# Editing a minibinder against glucose 1-dehydrogenase

The target is glucose 1-dehydrogenase from Actinomycetota.

Target sequence: MQRFHDKVAIVTGAGSGIGRATARRLAAEGAAVTIADIDEVGAGATVELIRTDGGTARVQAADVAQPDAVERMVTDTLSAYGGLDLLHNNAAAIKLNLTDQDVVTMPLDTWHTAMRVNLDGVMLGCRFAIPAMIERGGGAIVNTASVAATYGSRSLAAYGTSKAGVIALTRYVATAYADRNIRVNAIAPGVVVDRDLQESLGGPLGDTLASISAGHLVGRPGYPEEIATAVAYLLSDDAAFVTGQTFTIDGGYTAHR

Starting binder: MSKFEEAVKKVSAQSLISFLIPLYPFFVDNGDPKAEALKEEVEKVIEAKDNGEELDVSKIEEF

Backbone model:
Amino acid sequence: MQRFHDKVAIVTGAGSGIGRATARRLAAEGAAVTIADIDEVGAGATVELIRTDGGTARVQAADVAQPDAVERMVTDTLSAYGGLDLLHNNAAAIKLNLTDQDVVTMPLDTWHTAMRVNLDGVMLGCRFAIPAMIERGGGAIVNTASVAATYGSRSLAAYGTSKAGVIALTRYVATAYADRNIRVNAIAPGVVVDRDLQESLGGPLGDTLASISAGHLVGRPGYPEEIATAVAYLLSDDAAFVTGQTFTIDGGYTAHR
Amino acid sequence: MSKFEEAVKKVSAQSLISFLIPLYPFFVDNGDPKAEALKEEVEKVIEAKDNGEELDVSKIEEF
Repeated sequence: MQRFHDKVAIVTGAGSGIGRATARRLAAEGAAVTIADIDEVGAGATVELIRTDGGTARVQAADVAQPDAVERMVTDTLSAYGGLDLLHNNAAAIKLNLTDQDVVTMPLDTWHTAMRVNLDGVMLGCRFAIPAMIERGGGAIVNTASVAATYGSRSLAAYGTSKAGVIALTRYVATAYADRNIRVNAIAPGVVVDRDLQESLGGPLGDTLASISAGHLVGRPGYPEEIATAVAYLLSDDAAFVTGQTFTIDGGYTAHR
Repeated sequence: MSKFEEAVKKVSAQSLISFLIPLYPFFVDNGDPKAEALKEEVEKVIEAKDNGEELDVSKIEEF
């Protein structure tokens, strides 16, 4: 399958997890992919996986909270691959979830950093990628939100709010650039766990995973590859009539009480 | 070596950490009294990764 033959993609947060799986899927279908991550080692590992599979990829060390780093990510991609067609804004500051609480108890720095990485990072990705996509005659963008944007909990106020901002931003960018042949959609993943980790759990931690799994209509968390399939669809010409939308990909977790 | 410890060696350190971090808010949301103990053990794993040390997940398996 070669849906992305001659296409150039950037994936942020691509050194692991969903971003790695997405980058591998796009490269497997013919794209040249910039692997952007603050973790240069993780990005390098993703590049090696892609090259071993016969694909084309390069490492981009980048902190998406830094405007000049995001600008360089785009200009370096243009220099390496001659254009930009596809963007997956996937980077997030997930370590902050350990200090992310309710609005009374959370450190203010946790709130501000979550907004800078999870929300501004998406805005900056769009800001610098879109002019390049216009020069190519169009493009497609997928932004990673979260199911946490769609309900509340006792903690994660910064994370959930930042991801709700991503959903709103998706609608505004899609509206502003539809007449330039740019589609923009979001995904709202549920719980996603690497297959090897999911299959390895027993004892108390296995009971914890079973409790998490029971909330899913499909009976388990998702695998990164299952999210990557949806991202690849949304980035492809198969999704030509799809823009401004958010797609919940959560094994049914939020579809029931 | 447990199956979890074997799987941890197959995945990237960042993928492991991405799995561990959401366990804390899950415990908090359920009102589980072990939430803070879990957070402490997850923070130790993150610190070991940041220091280039071998990752010890044996205590995590108890949650």

Every structure and outcome here is a computational prediction, and none comes from an assay.

## Round 1: F19L

Problem: Would F19L, in the binder's second helix, be a predicted gain or loss for binding?

Solution: A loss. The binder's Phe19 lies against the target's Val193, Leu197 and Leu201, while leucine reaches only Leu201. The binder's Phe4 also loses the target's Leu197 and Leu205. The smaller side chain probably underfills this hydrophobic patch, and new contacts around the target's Ile94, Lys95 and Leu98 do not compensate. The starting design remains the parent.

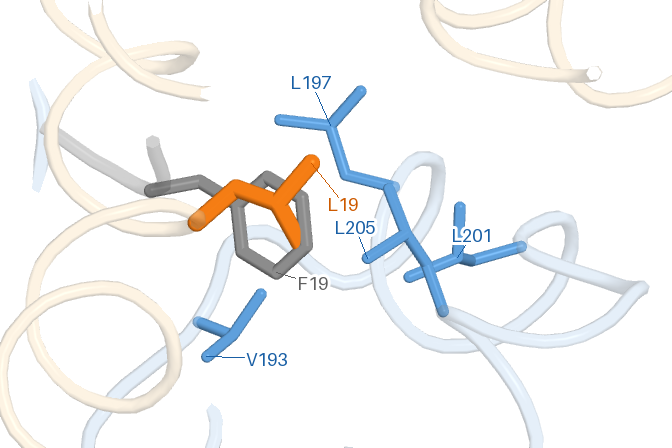
F19L beside the target's Val193, Leu197, Leu201 and Leu205, with the old side chain gray, the new one orange and target residues blue. In every panel, a dashed line is a polar contact in that particular model; the description keeps to bonds found in a majority of the models.

## Round 2: S15D

Problem: Is S15D, also in the second helix, bad news for predicted binding?

Solution: No, good news: predicted binding rises. The binder's Ser15 only grazes the target's Ser16, Gly17 and Leu197. Aspartate forms a hydrogen bond to the Gly17 backbone and a salt bridge with the target's Arg20. These links appear to outweigh having the target's negative Asp194 nearby. S15D joins the parent.

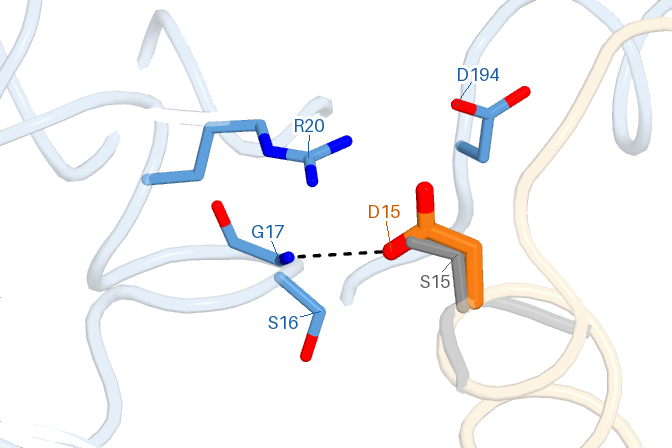
S15D with the target's Ser16, Gly17, Arg20 and Asp194.

## Round 3: F19Y

Problem: Would F19Y be a step backward in the predictions?

Solution: Yes, modelled binding worsens sharply. In this parent, the binder's Phe19 touches the target's Val193, Leu197, Leu201 and Leu205. Tyrosine keeps all but Leu205. Its added hydroxyl may be poorly accommodated among these nonpolar side chains, since burying a polar group without a partner is costly. Phe19 stays.

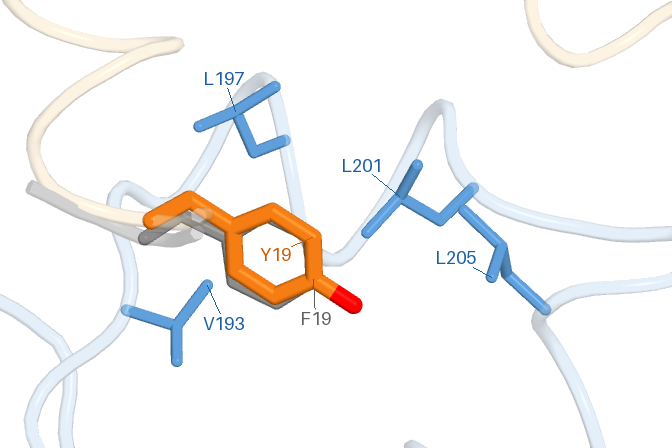
F19Y with the target's Val193, Leu197, Leu201 and Leu205.

## Round 4: S12Y

Problem: Is S12Y, in the loop between the binder's first two helices, expected to bring a gain or a loss?

Solution: A large predicted loss. The binder's Ser12 sits at the fringe of the target's Ser16 and Arg20. With tyrosine, the complex cannot be modelled reliably, so its new contacts are unknown. A bulky ring may not fit this loop. The parent keeps serine.

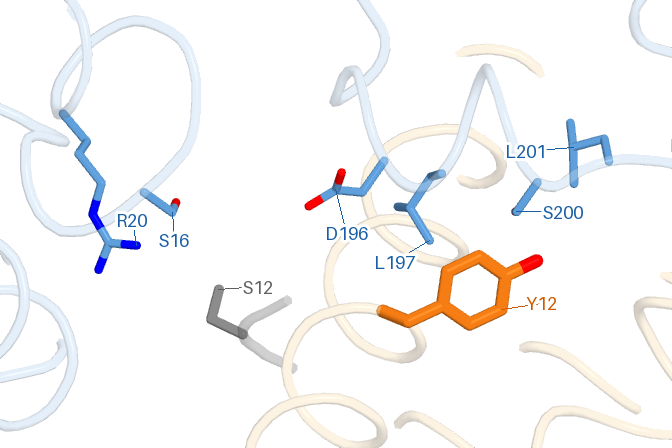
S12Y laid onto the parent's pose, with the target's Ser16, Arg20, Asp196, Leu197, Ser200 and Leu201.

## Round 5: F4G

Problem: Does F4G, in the first helix, spell trouble for binding?

Solution: Yes, predicted binding suffers badly. The binder's Phe4 covers the target's Leu197, Leu201 and Leu205, whereas glycine merely brushes the target's Gly202. The binder's Ala7 also trades the target's Asp196 and Leu197 for Ser200. Losing the ring likely removes a hydrophobic anchor, and glycine's flexibility may loosen the helix too. The edit is dropped.

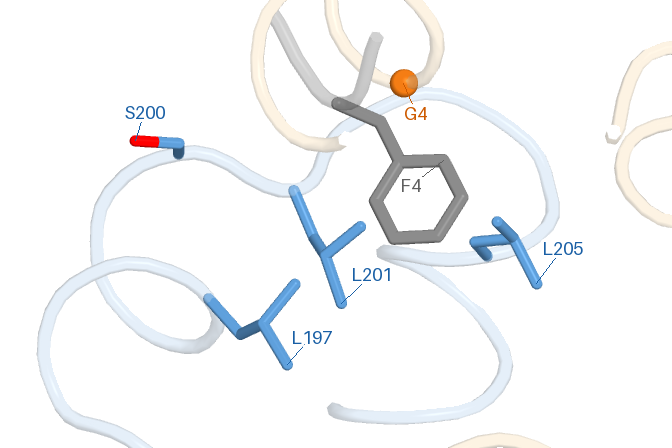
F4G with the target's Leu197, Ser200, Leu201 and Leu205.

## Round 6: L23N

Problem: Would L23N, in the second helix, set this binder back?

Solution: Yes, computed binding falls steeply. The binder's Leu23 has only light contact with the target's Leu205, Thr208 and Ile212, and the asparagine variant has no trustworthy placement on the target. Such light contacts hardly explain the drop. Leucine may support the binder's own fold, a job that polar asparagine would do poorly. Leu23 stays.

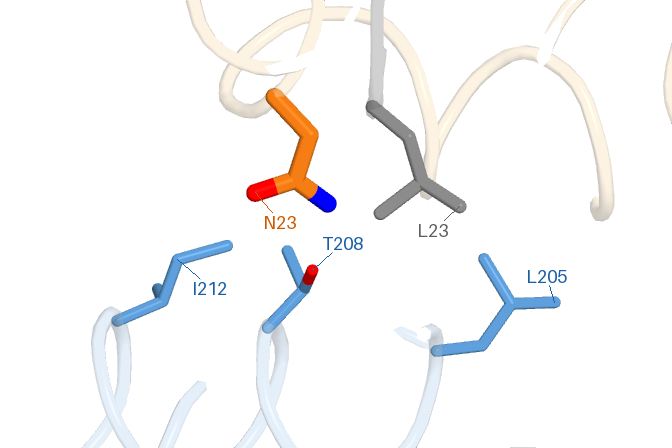
L23N with the target's Leu205, Thr208 and Ile212.

## Round 7: E62F

Problem: Would E62F, in the fourth helix, mean a gain or a loss in modelled binding?

Solution: A large loss. The binder's Glu62 skims the target's Pro204, while phenylalanine rests against both Pro204 and Leu205. Elsewhere the changes are mixed: the binder's Lys49 gains a salt bridge with the target's Asp39, but the binder's Lys3 and Phe26 lose the target's Ser200 and Ser211, respectively. The contacts do not explain so large a drop, and added hydrophobic contact is evidently no guarantee of improvement. The parent is unchanged.

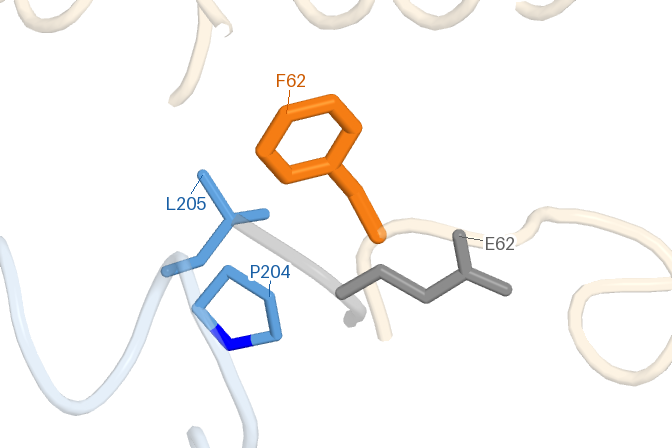
E62F with the target's Pro204 and Leu205.

## Round 8: L16N

Problem: Is L16N, in the second helix, bad news for binding?

Solution: Yes, the prediction is much worse. The binder's Leu16 only just reaches the target's Leu197, and with asparagine the binding arrangement becomes uncertain. As at position 23, the leucine may matter mainly for holding the binder in shape. The parent keeps it.

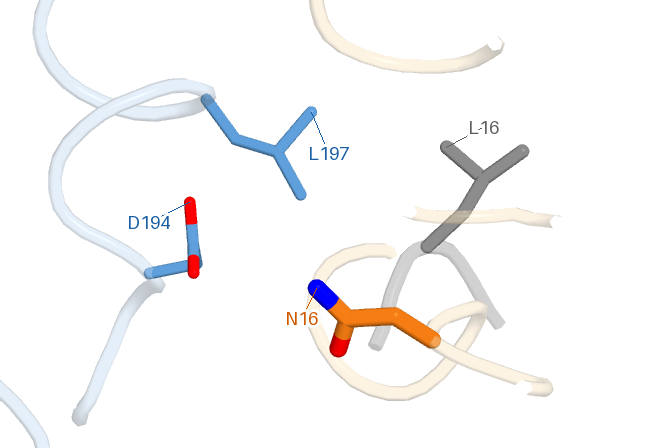
L16N laid onto the parent's pose, with the target's Asp194 and Leu197.

## Round 9: V11L

Problem: Would V11L, in the loop after the first helix, be a step backward?

Solution: Yes, predicted binding worsens. Both valine and leucine meet the target's Leu197. However, the binder's Ala7 loses the target's Asp196 and Leu197, and the binder's Asp29 loses the target's Ser153. The longer side chain may nudge the first helix out of place without finding a new partner. Val11 stays.

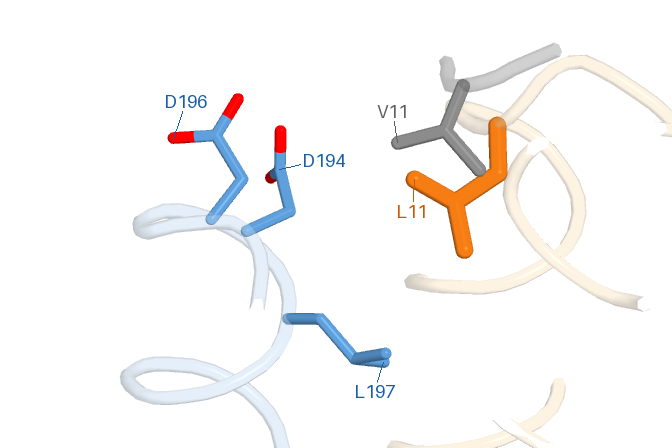
V11L with the target's Asp194, Asp196 and Leu197.

## Round 10: A7S

Problem: Do the predictions make A7S, in the first helix, a gain or a loss?

Solution: A loss. The binder's Ala7 nestles against the target's Asp196 and Leu197, while serine makes only glancing contact with these and with Ser200. Alanine's methyl group probably suits this spot better than a hydroxyl, and alanine also favors a helix more strongly. The edit is dropped.

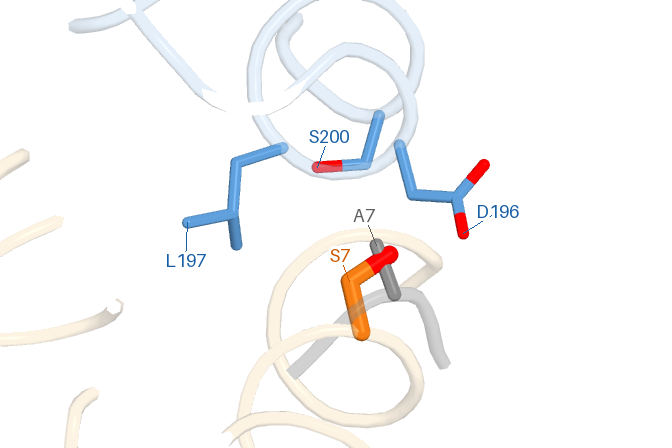
A7S with the target's Asp196, Leu197 and Ser200.

## Round 11: P22Q

Problem: Is P22Q, in the middle of the second helix, bad news for binding?

Solution: No, binding is predicted to rise. The binder's Pro22 has no consistent contact with the target, but glutamine forms a hydrogen bond to the backbone of the target's Val192. Its long, polar side chain seems well suited to reaching this loop. Removing proline may also ease strain in the helix, and this round cannot separate the two effects. The parent now carries S15D and P22Q.

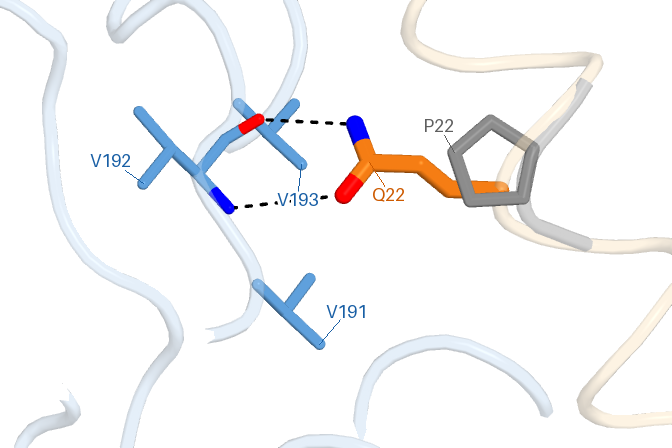
P22Q with the target's Val191, Val192 and Val193.

## Round 12: F26H

Problem: Would F26H, further along the second helix, be a step backward?

Solution: No, in the predictions it is more like standing still. The binder's Phe26 leans on the target's Thr208, Ser211 and Ile212. Histidine gives up Thr208, keeps the other two and adds a hydrogen bond to Ser211. The trade appears roughly even, suggesting that this partly polar site accepts either ring. The parent keeps Phe26.

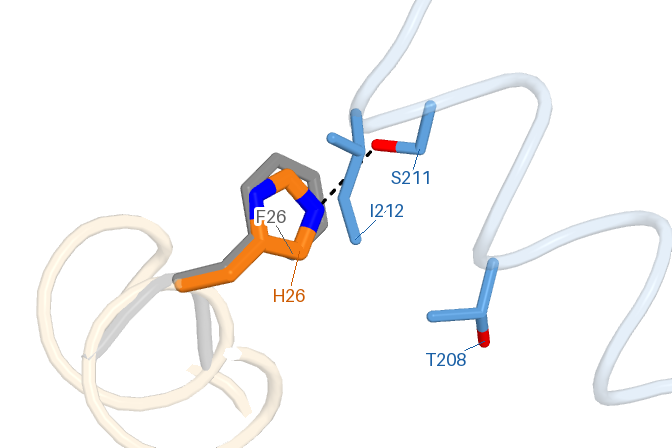
F26H with the target's Thr208, Ser211 and Ile212.

## Round 13: E61M

Problem: Would E61M, in the fourth helix, be a predicted gain or loss?

Solution: Neither one. In this parent, the binder's Glu61 lightly touches the target's Pro204 and Leu205. Met61 forms a backbone-to-backbone hydrogen bond with Leu205, and the binder's Phe4 and Val11 pick up the target's Ser200 and Asp194, respectively. That hydrogen bond needs no particular side chain, and glutamate makes it in the starting design, which may be why little changes. Glu61 stays.

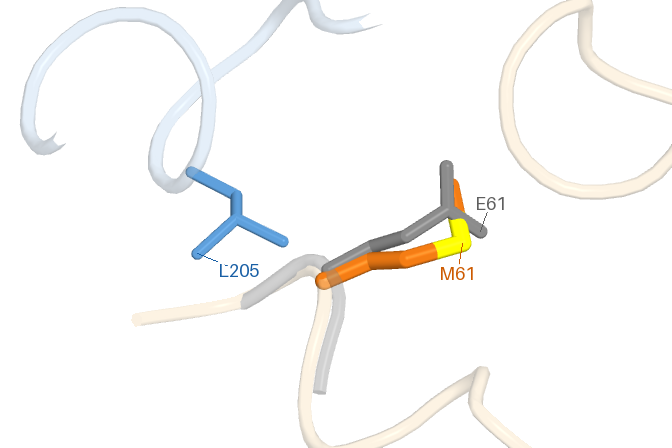
E61M with the target's Leu205.

## Round 14: S12A

Problem: Does S12A, back in the loop, spell trouble for binding?

Solution: Yes, computed binding suffers. The binder's Ser12 grazes the target's Ser16 and Arg20, and alanine retains only the faint Arg20 contact. Farther away, the binder's Asp29 loses the target's Ser153, while the binder's Lys49 gains a salt bridge with the target's Asp39. These shifts offer no clear explanation. Since tyrosine also fares worse, the loop may need a residue that is both small and polar. Ser12 stays.

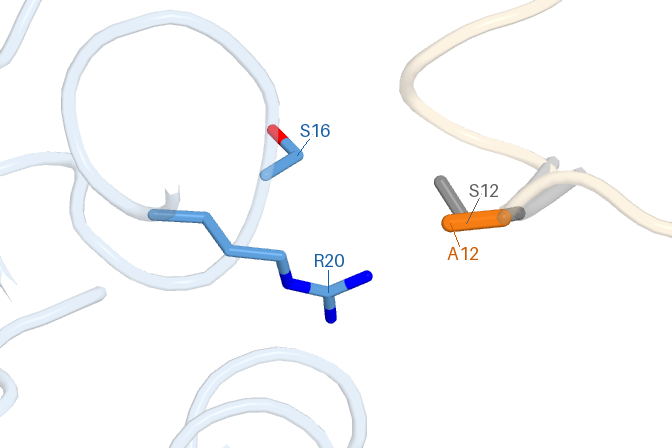
S12A with the target's Ser16 and Arg20.

## Round 15: F19I

Problem: Would F19I be a step backward for this binder?

Solution: Yes, predicted binding worsens greatly. Isoleucine keeps the target's Val193 and Leu197 but loses Leu201. The binder's Phe4 also loses the target's Leu197 and Leu205, along with a backbone hydrogen bond to Ser200. Taken with leucine and tyrosine, this suggests that the site needs a flat, wholly nonpolar ring, which may also help seat Phe4. The edit is dropped.

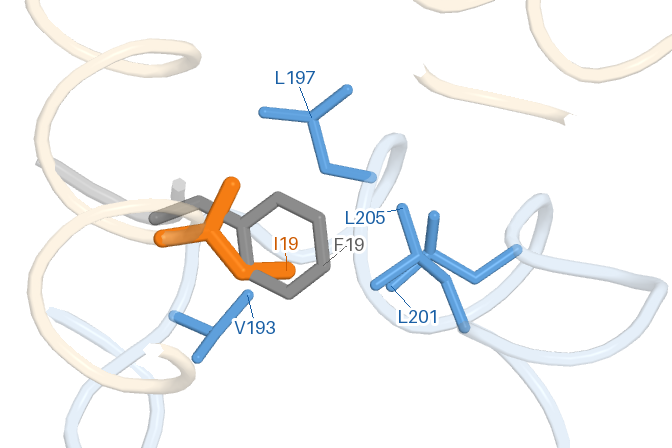
F19I with the target's Val193, Leu197, Leu201 and Leu205.

## The final design

The best design carries S15D and P22Q. It is predicted to bind far better than the start, with a confidently modelled interface.

Final binder: MSKFEEAVKKVSAQDLISFLIQLYPFFVDNGDPKAEALKEEVEKVIEAKDNGEELDVSKIEEF

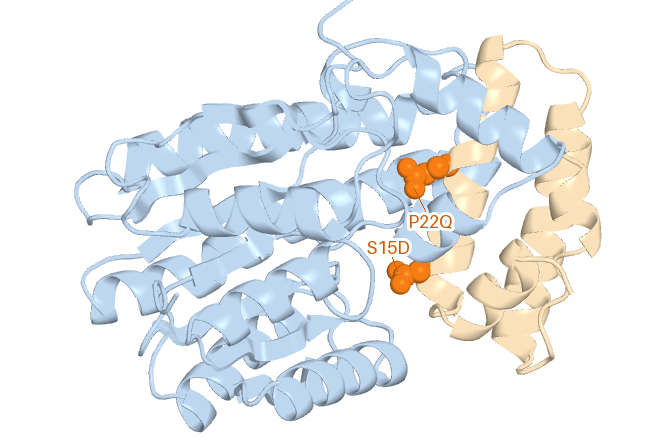
The final complex, with the target pale blue, the binder pale orange and the side chains changed by S15D and P22Q as orange spheres.

## What this target wants

The predictions favor phenylalanine at binder positions 4 and 19, covering the target's hydrophobic patch of Val193, Leu197, Leu201 and Leu205, with compact Ala7 and Val11 alongside. At binder position 26, either phenylalanine or histidine suits the target's Ser211 and Ile212.

They also favor polar side chains that reach the backbone of target loops: the binder's Asp15 to Gly17, and its Gln22 to Val192. Both hydrogen bonds appear in the final model, whereas the salt bridge to the target's Arg20 does not.

The binder's Ile21, Tyr24, Lys39, Val42, Ile46 and Asp50 hold the target's stretch from Ile94 to Leu98, though no round tests them.

The predictions argue against leucine, isoleucine or tyrosine at binder position 19, glycine at 4, serine at 7, leucine at 11 and phenylalanine at 62. They also favor keeping the binder's Ser12, Leu16 and Leu23, where replacements are costly even though the original residues scarcely meet the target.